Single substitutions in a minibinder against a Bacteroidota ATPase

The target is an ATPase from Bacteroidota, possibly one domain of it.

Target sequence: MSTQNFSYSFSTSKSPEEVYEILINPKNWWIGLHNEIITGKSENVNDEFSFSAGNGAYNSVQKLEEIILNEKIIWEVIESNLTFLKETDEWTGTKISFGISKENDKTKITFTHDGLIPEFECYAGCTGAWSQYLENLDQKLNRQ

Starting binder sequence: NLSIDLNDPEEVRAVEEMADFLRKRLQELFMTSFELMSQLREAENAGDEESKEAIEILEEEIEITNEQIAIVNDMLQEYKKLLQ

All structures and effects described here are computed, with outcomes drawn from interface scores rather than experiment.

The first step changes binder asparagine 73 to phenylalanine. Asn73, in the second helix, hydrogen-bonds to the target's Thr83 and Asn55 backbone and rests against Ala57. The variant is inferior by the score to the starting design. The ring touches Ala57 and Thr83 but cannot form either bond, which probably explains the loss.

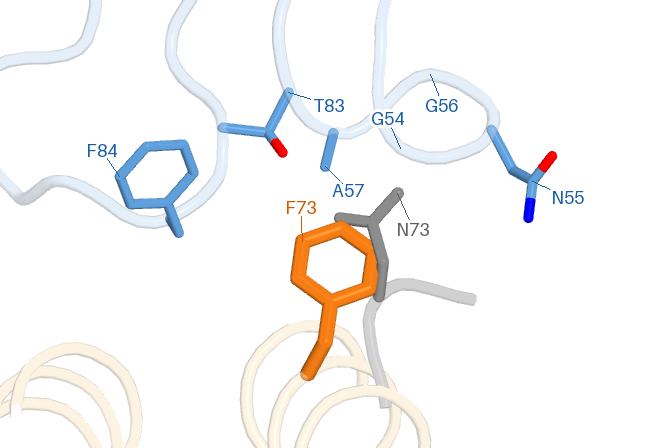
Asparagine 73 to phenylalanine near target Asn55, Ala57 and Thr83, with the old side chain gray, the new one orange and target residues blue. Dashes in these pictures mark polar contacts in a single prediction; some don't hold up in repeat predictions, and the text doesn't count them.

The next step takes binder phenylalanine 30 to tyrosine. From the first helix, Phe30 packs against target His34, Ala57, Tyr58 and Phe84. By the score, the result is far inferior. No reliable binding pose emerges, perhaps because this largely aromatic site lacks room or a partner for the added hydroxyl.

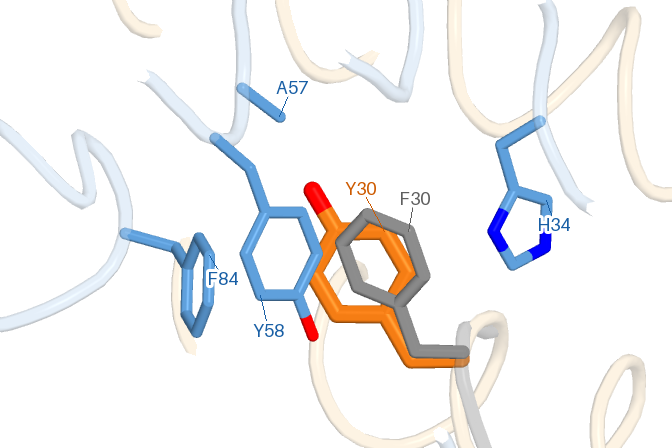
Phenylalanine 30 to tyrosine, overlaid on the earlier pose with target His34, Ala57, Tyr58 and Phe84.

Binder Ser38, in the first helix, hydrogen-bonds to target Gln132. Changing serine 38 to glutamine gives an inferior score. The new side chain only grazes Gln132 and Glu135, and binder Phe34 loses its backbone bond to Gln132. Glutamine may be too long for this close approach between helices.

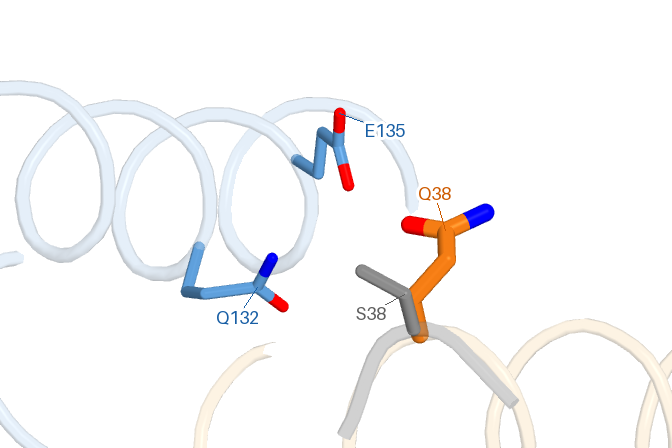
Serine 38 to glutamine beside target Gln132 and Glu135.

The following substitution is methionine 37 to leucine, at a first-helix position touching target Leu33, His34 and Gln132. The score is essentially unchanged, and the starting design remains the running best. Leucine keeps only the Leu33 contact, but gains elsewhere, including a bond from binder Asn66 to target His34, may compensate.

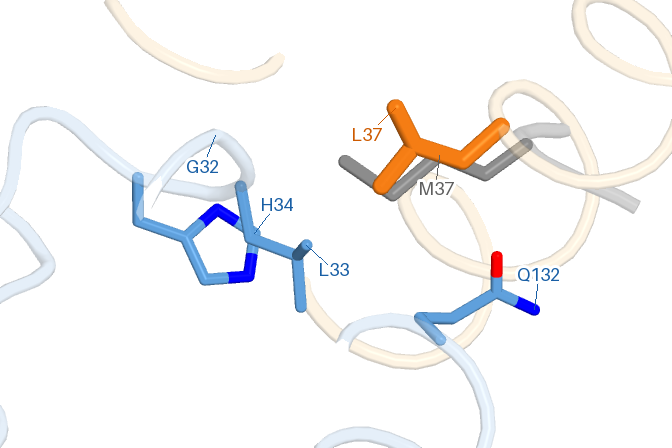
Methionine 37 to leucine with target Leu33, His34 and Gln132.

Next comes asparagine 66 to leucine, in the binder's second helix, where Asn66 only brushes target Leu33 and His34. This design is superior by the score and becomes the running best. Leu66 packs against His34, and binder Ile69 now meets target Gly54. A nonpolar side chain probably covers the histidine ring better than the loosely engaged amide did.

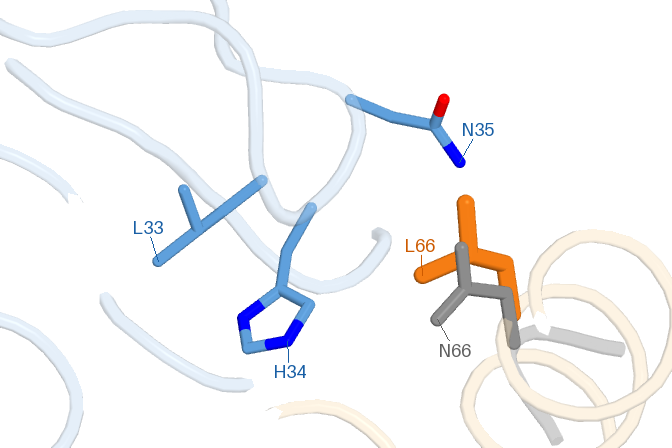
Asparagine 66 to leucine near target Leu33, His34 and Asn35.

With Leu66 in place, arginine 23 to glutamine alters a first-helix residue that here lies against target Phe84. The score hardly moves, and the substitution is not kept. Gln23 preserves that packing and hydrogen-bonds to the Phe84 backbone and Glu121, while binder Gln27 loses its hold on Phe84. The trade suggests that a positive charge is dispensable here.

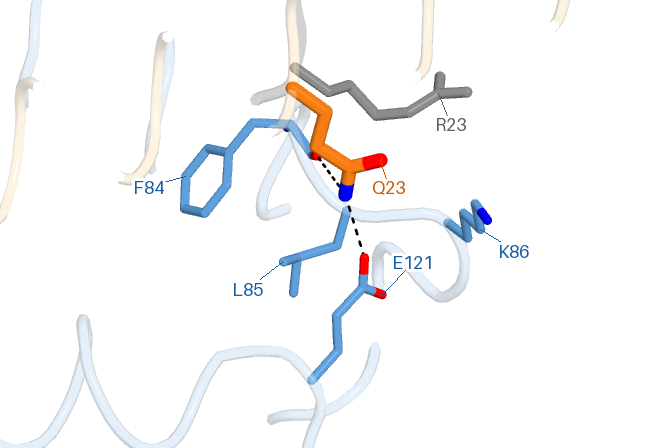
Arginine 23 to glutamine with target Phe84, Lys86 and Glu121.

In the same helix, methionine 31 to valine replaces a residue in faint contact with target Ala124 and Gly125. The variant scores as inferior. Valine does pack against Ala124, but binder Gln27 loses its contacts with target Phe84, and binder Phe30 leaves target His34. Valine's branched side chain, poorly suited to helices, may unsettle these neighbors.

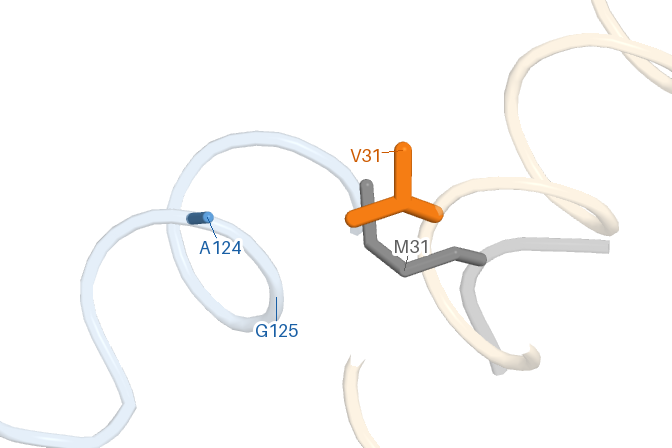
Methionine 31 to valine beside target Ala124 and Gly125.

Binder phenylalanine 30 to leucine removes the ring lying against target His34, Ala57, Tyr58 and Phe84. The outcome is inferior to the running best. Leucine reaches only Tyr58 and Phe84, and the binder loses hydrogen bonds to target Gln132. The smaller side chain seems to underfill the site.

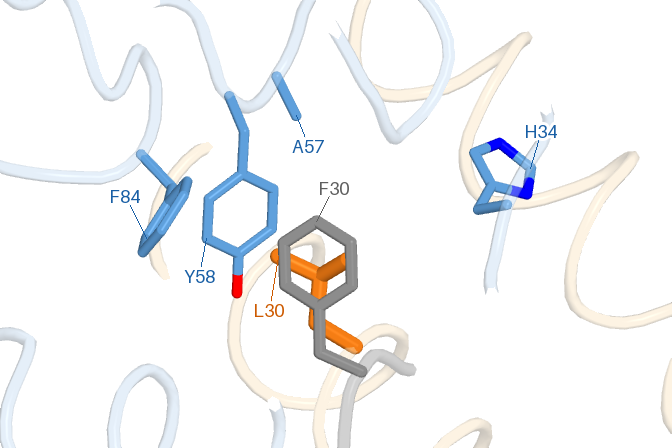
Phenylalanine 30 to leucine among target His34, Ala57, Tyr58 and Phe84.

Another step changes binder asparagine 73 to glutamine, where the original amide bonds to target Thr83 and the Asn55 backbone. The score is superior, so Gln73 joins Leu66 in the running best. Glutamine keeps the Thr83 bond, bonds to the Gly56 backbone instead, and packs along Asn55, Gly56 and Ala57. It appears to add reach while retaining the polar group that phenylalanine lacked.

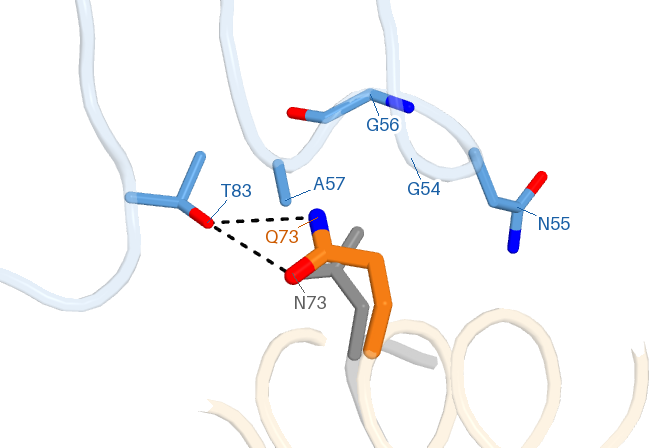
Asparagine 73 to glutamine with target Asn55, Gly56, Ala57 and Thr83.

Binder Arg41, in the first helix, forms a salt bridge with target Glu135, hydrogen-bonds to Gln132 and Asn136, and touches Gln139. Arginine 41 to tryptophan proves far inferior by the score. Only the Gln139 contact survives, suggesting that bulk cannot replace charge and multiple hydrogen-bond donors on this polar helix face.

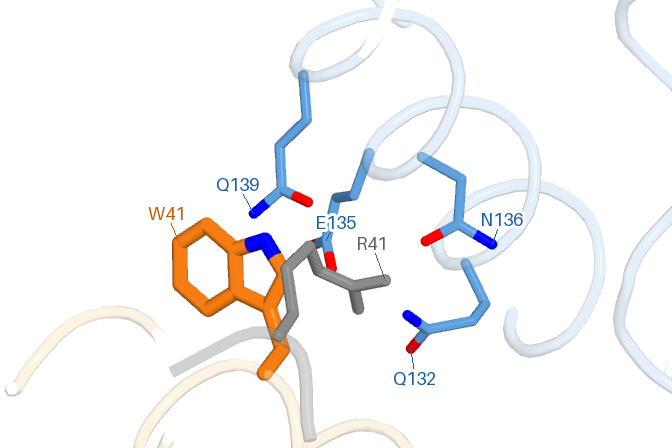
Arginine 41 to tryptophan facing target Gln132, Glu135, Asn136 and Gln139.

Phenylalanine 30 to tyrosine is then tested in the binder carrying Leu66 and Gln73, where the ring contacts target His34, Tyr58 and Phe84. It is again far inferior. The prediction finds no dependable pose, consistent with a site that does not accommodate the hydroxyl.

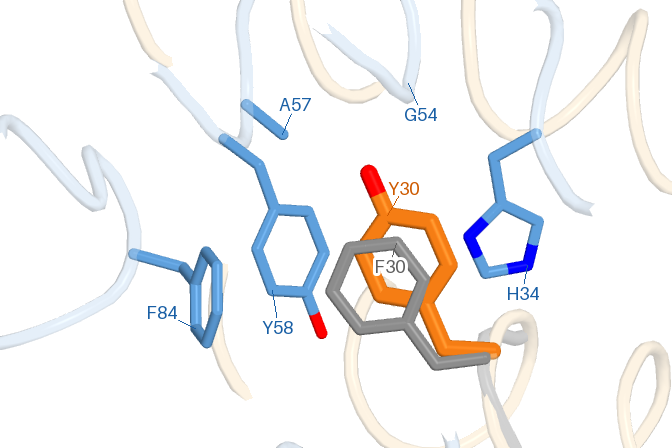
Phenylalanine 30 to tyrosine, superimposed on the earlier pose near target His34, Tyr58 and Phe84.

In the binder's second helix, lysine 80 to phenylalanine removes a hydrogen bond to the backbone of target Thr83. The score marks this variant as far inferior. Its placement is uncertain, so the cause can only be inferred: the loop backbone may need a donor, which phenylalanine's ring cannot supply.

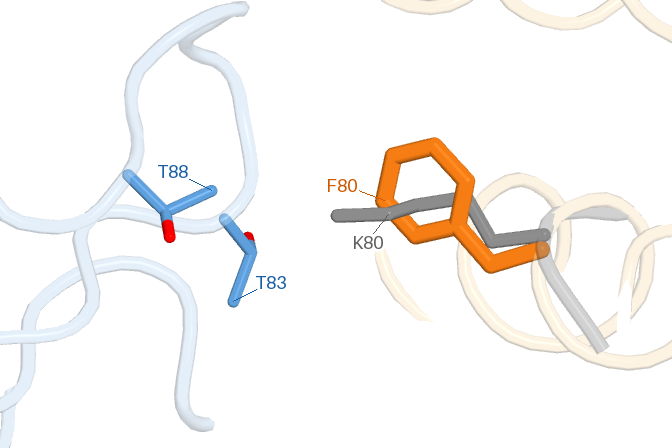
Lysine 80 to phenylalanine, laid onto the earlier pose near target Thr83 and Thr88.

Binder phenylalanine 30 to leucine is also repeated, with the ring starting against target His34, Tyr58 and Phe84. This time the result is far inferior. Leucine again misses His34, and binder Leu76 loses contact with target Phe84. Underfilling remains plausible, though the contacts do not clearly explain the larger penalty.

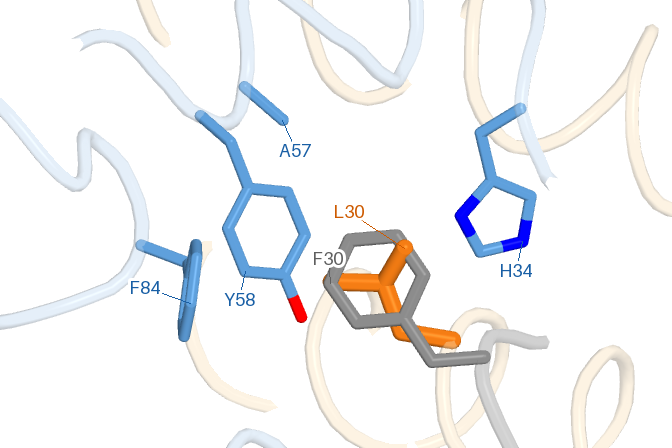
Phenylalanine 30 to leucine with target His34, Tyr58 and Phe84.

In the running best, binder Met37 touches only target Leu33. Methionine 37 to phenylalanine is comparable by the score and is not adopted. The ring makes the same contact. Together with the leucine result, this suggests that nonpolar side chains of several shapes serve equally well.

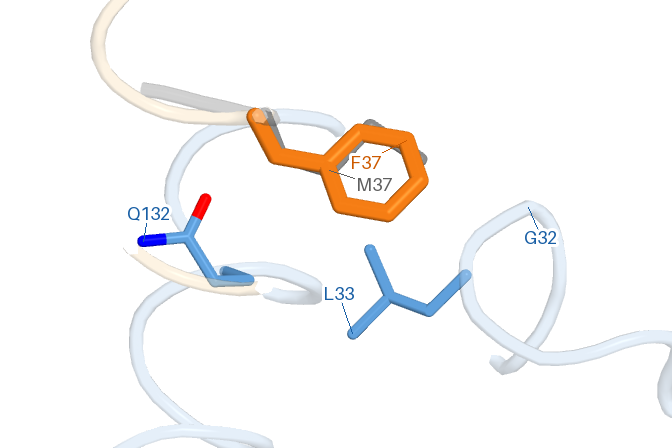
Methionine 37 to phenylalanine near target Gly32, Leu33 and Gln132.

Glutamine 77 to histidine changes a second-helix residue that packs against and hydrogen-bonds to target Thr83. A far inferior score follows. His77 makes no lasting target contact, and several first-helix contacts also disappear. The stiffer ring probably cannot follow glutamine's path to the loop.

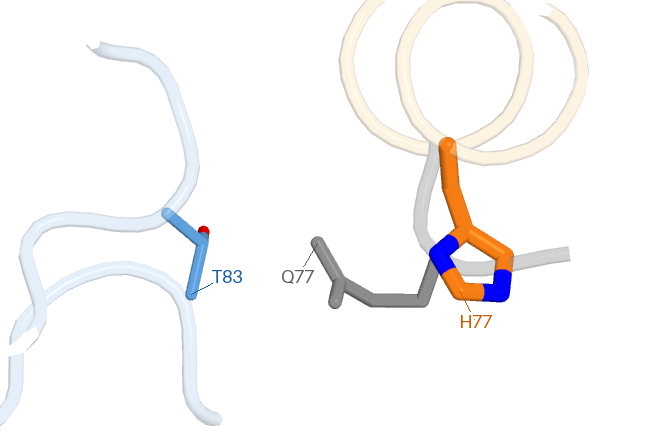
Glutamine 77 to histidine beside target Thr83.

Binder arginine 23 to isoleucine comes next. Arg23 now bonds to the target's Phe84 backbone and forms a salt bridge with Glu121, while lying close to the like-charged Lys86. The variant is far inferior by the score. No trustworthy pose results. Since glutamine was tolerated, the likely problem is lost reach and hydrogen bonding rather than lost charge.

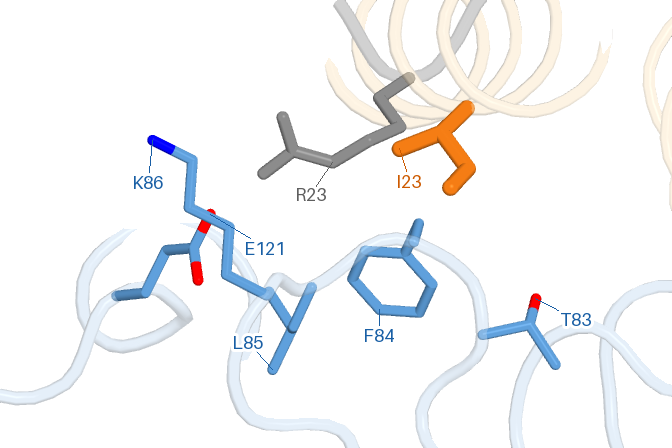
Arginine 23 to isoleucine with target Phe84, Lys86 and Glu121.

Leucine 76 to glutamate places a charge where the binder's second helix packs against target Phe84. This design scores as far inferior. The complex cannot be modelled with confidence, plausibly because burying a carboxylate against a hydrophobic ring is costly.

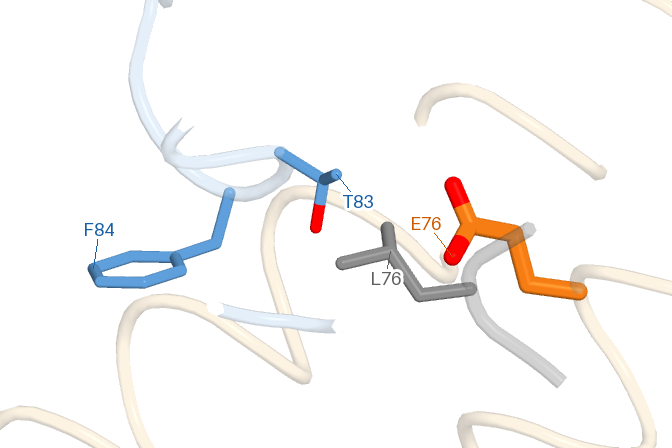
Leucine 76 to glutamate near target Thr83 and Phe84.

Binder Phe34, in the first helix, covers target Leu33, His34, Gly125, Gly128, Ala129 and Gln132. Phenylalanine 34 to asparagine is superior by the score and is retained. Binder Asn34 hydrogen-bonds to target His34 and the Gly125 backbone while still packing against Gly128, Ala129 and Gln132. Binder Gln27 also regains bonds to target Glu121 and the Phe84 backbone. A small amide probably suits the backbone exposed along this glycine-rich helix better than a bulky ring.

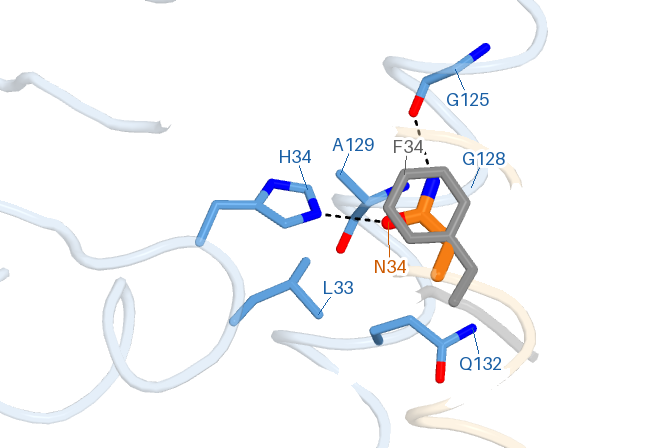
Phenylalanine 34 to asparagine with target His34, Gly125, Gly128, Ala129 and Gln132.

The best design overall carries Asn34, Leu66 and Gln73. It is far superior to the start by the score, and its interface is predicted with confidence.

Final binder sequence: NLSIDLNDPEEVRAVEEMADFLRKRLQELFMTSNELMSQLREAENAGDEESKEAIEILEEEIEITLEQIAIVQDMLQEYKKLLQ

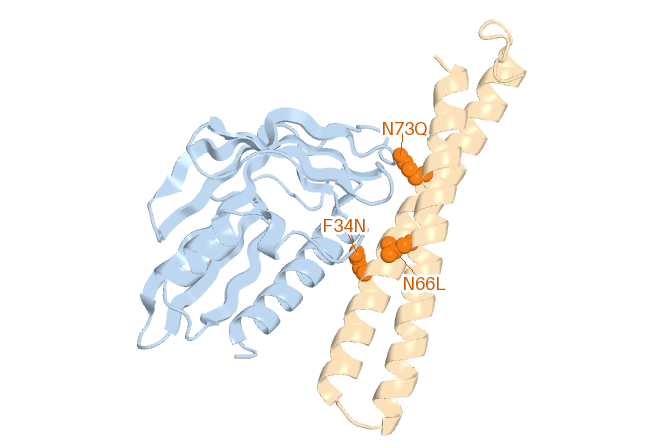
The final complex, with the target pale blue, the binder pale orange and the side chains that differ from the start as orange spheres.

The predictions favor a compact hydrophobic center surrounded by well-placed polar groups. Binder Phe30 and Leu76 pack against target Phe84, while Phe30 and Leu66 cover target His34. Around them, the target prefers a small amide at binder position 34, serine over glutamine at 38, and arginine at 41 opposite its Glu135. Its loop around Thr83 and Phe84 is best met by long, flexible hydrogen-bonding side chains: arginine or glutamine at binder position 23, glutamine at 73 and 77, and lysine at 80. Binder position 37 accepts methionine, leucine or phenylalanine. The changes to avoid are tyrosine or leucine at 30, valine at 31, isoleucine at 23, a negative charge at 76, and aromatic rings in place of the polar residues at 41, 73, 77 and 80.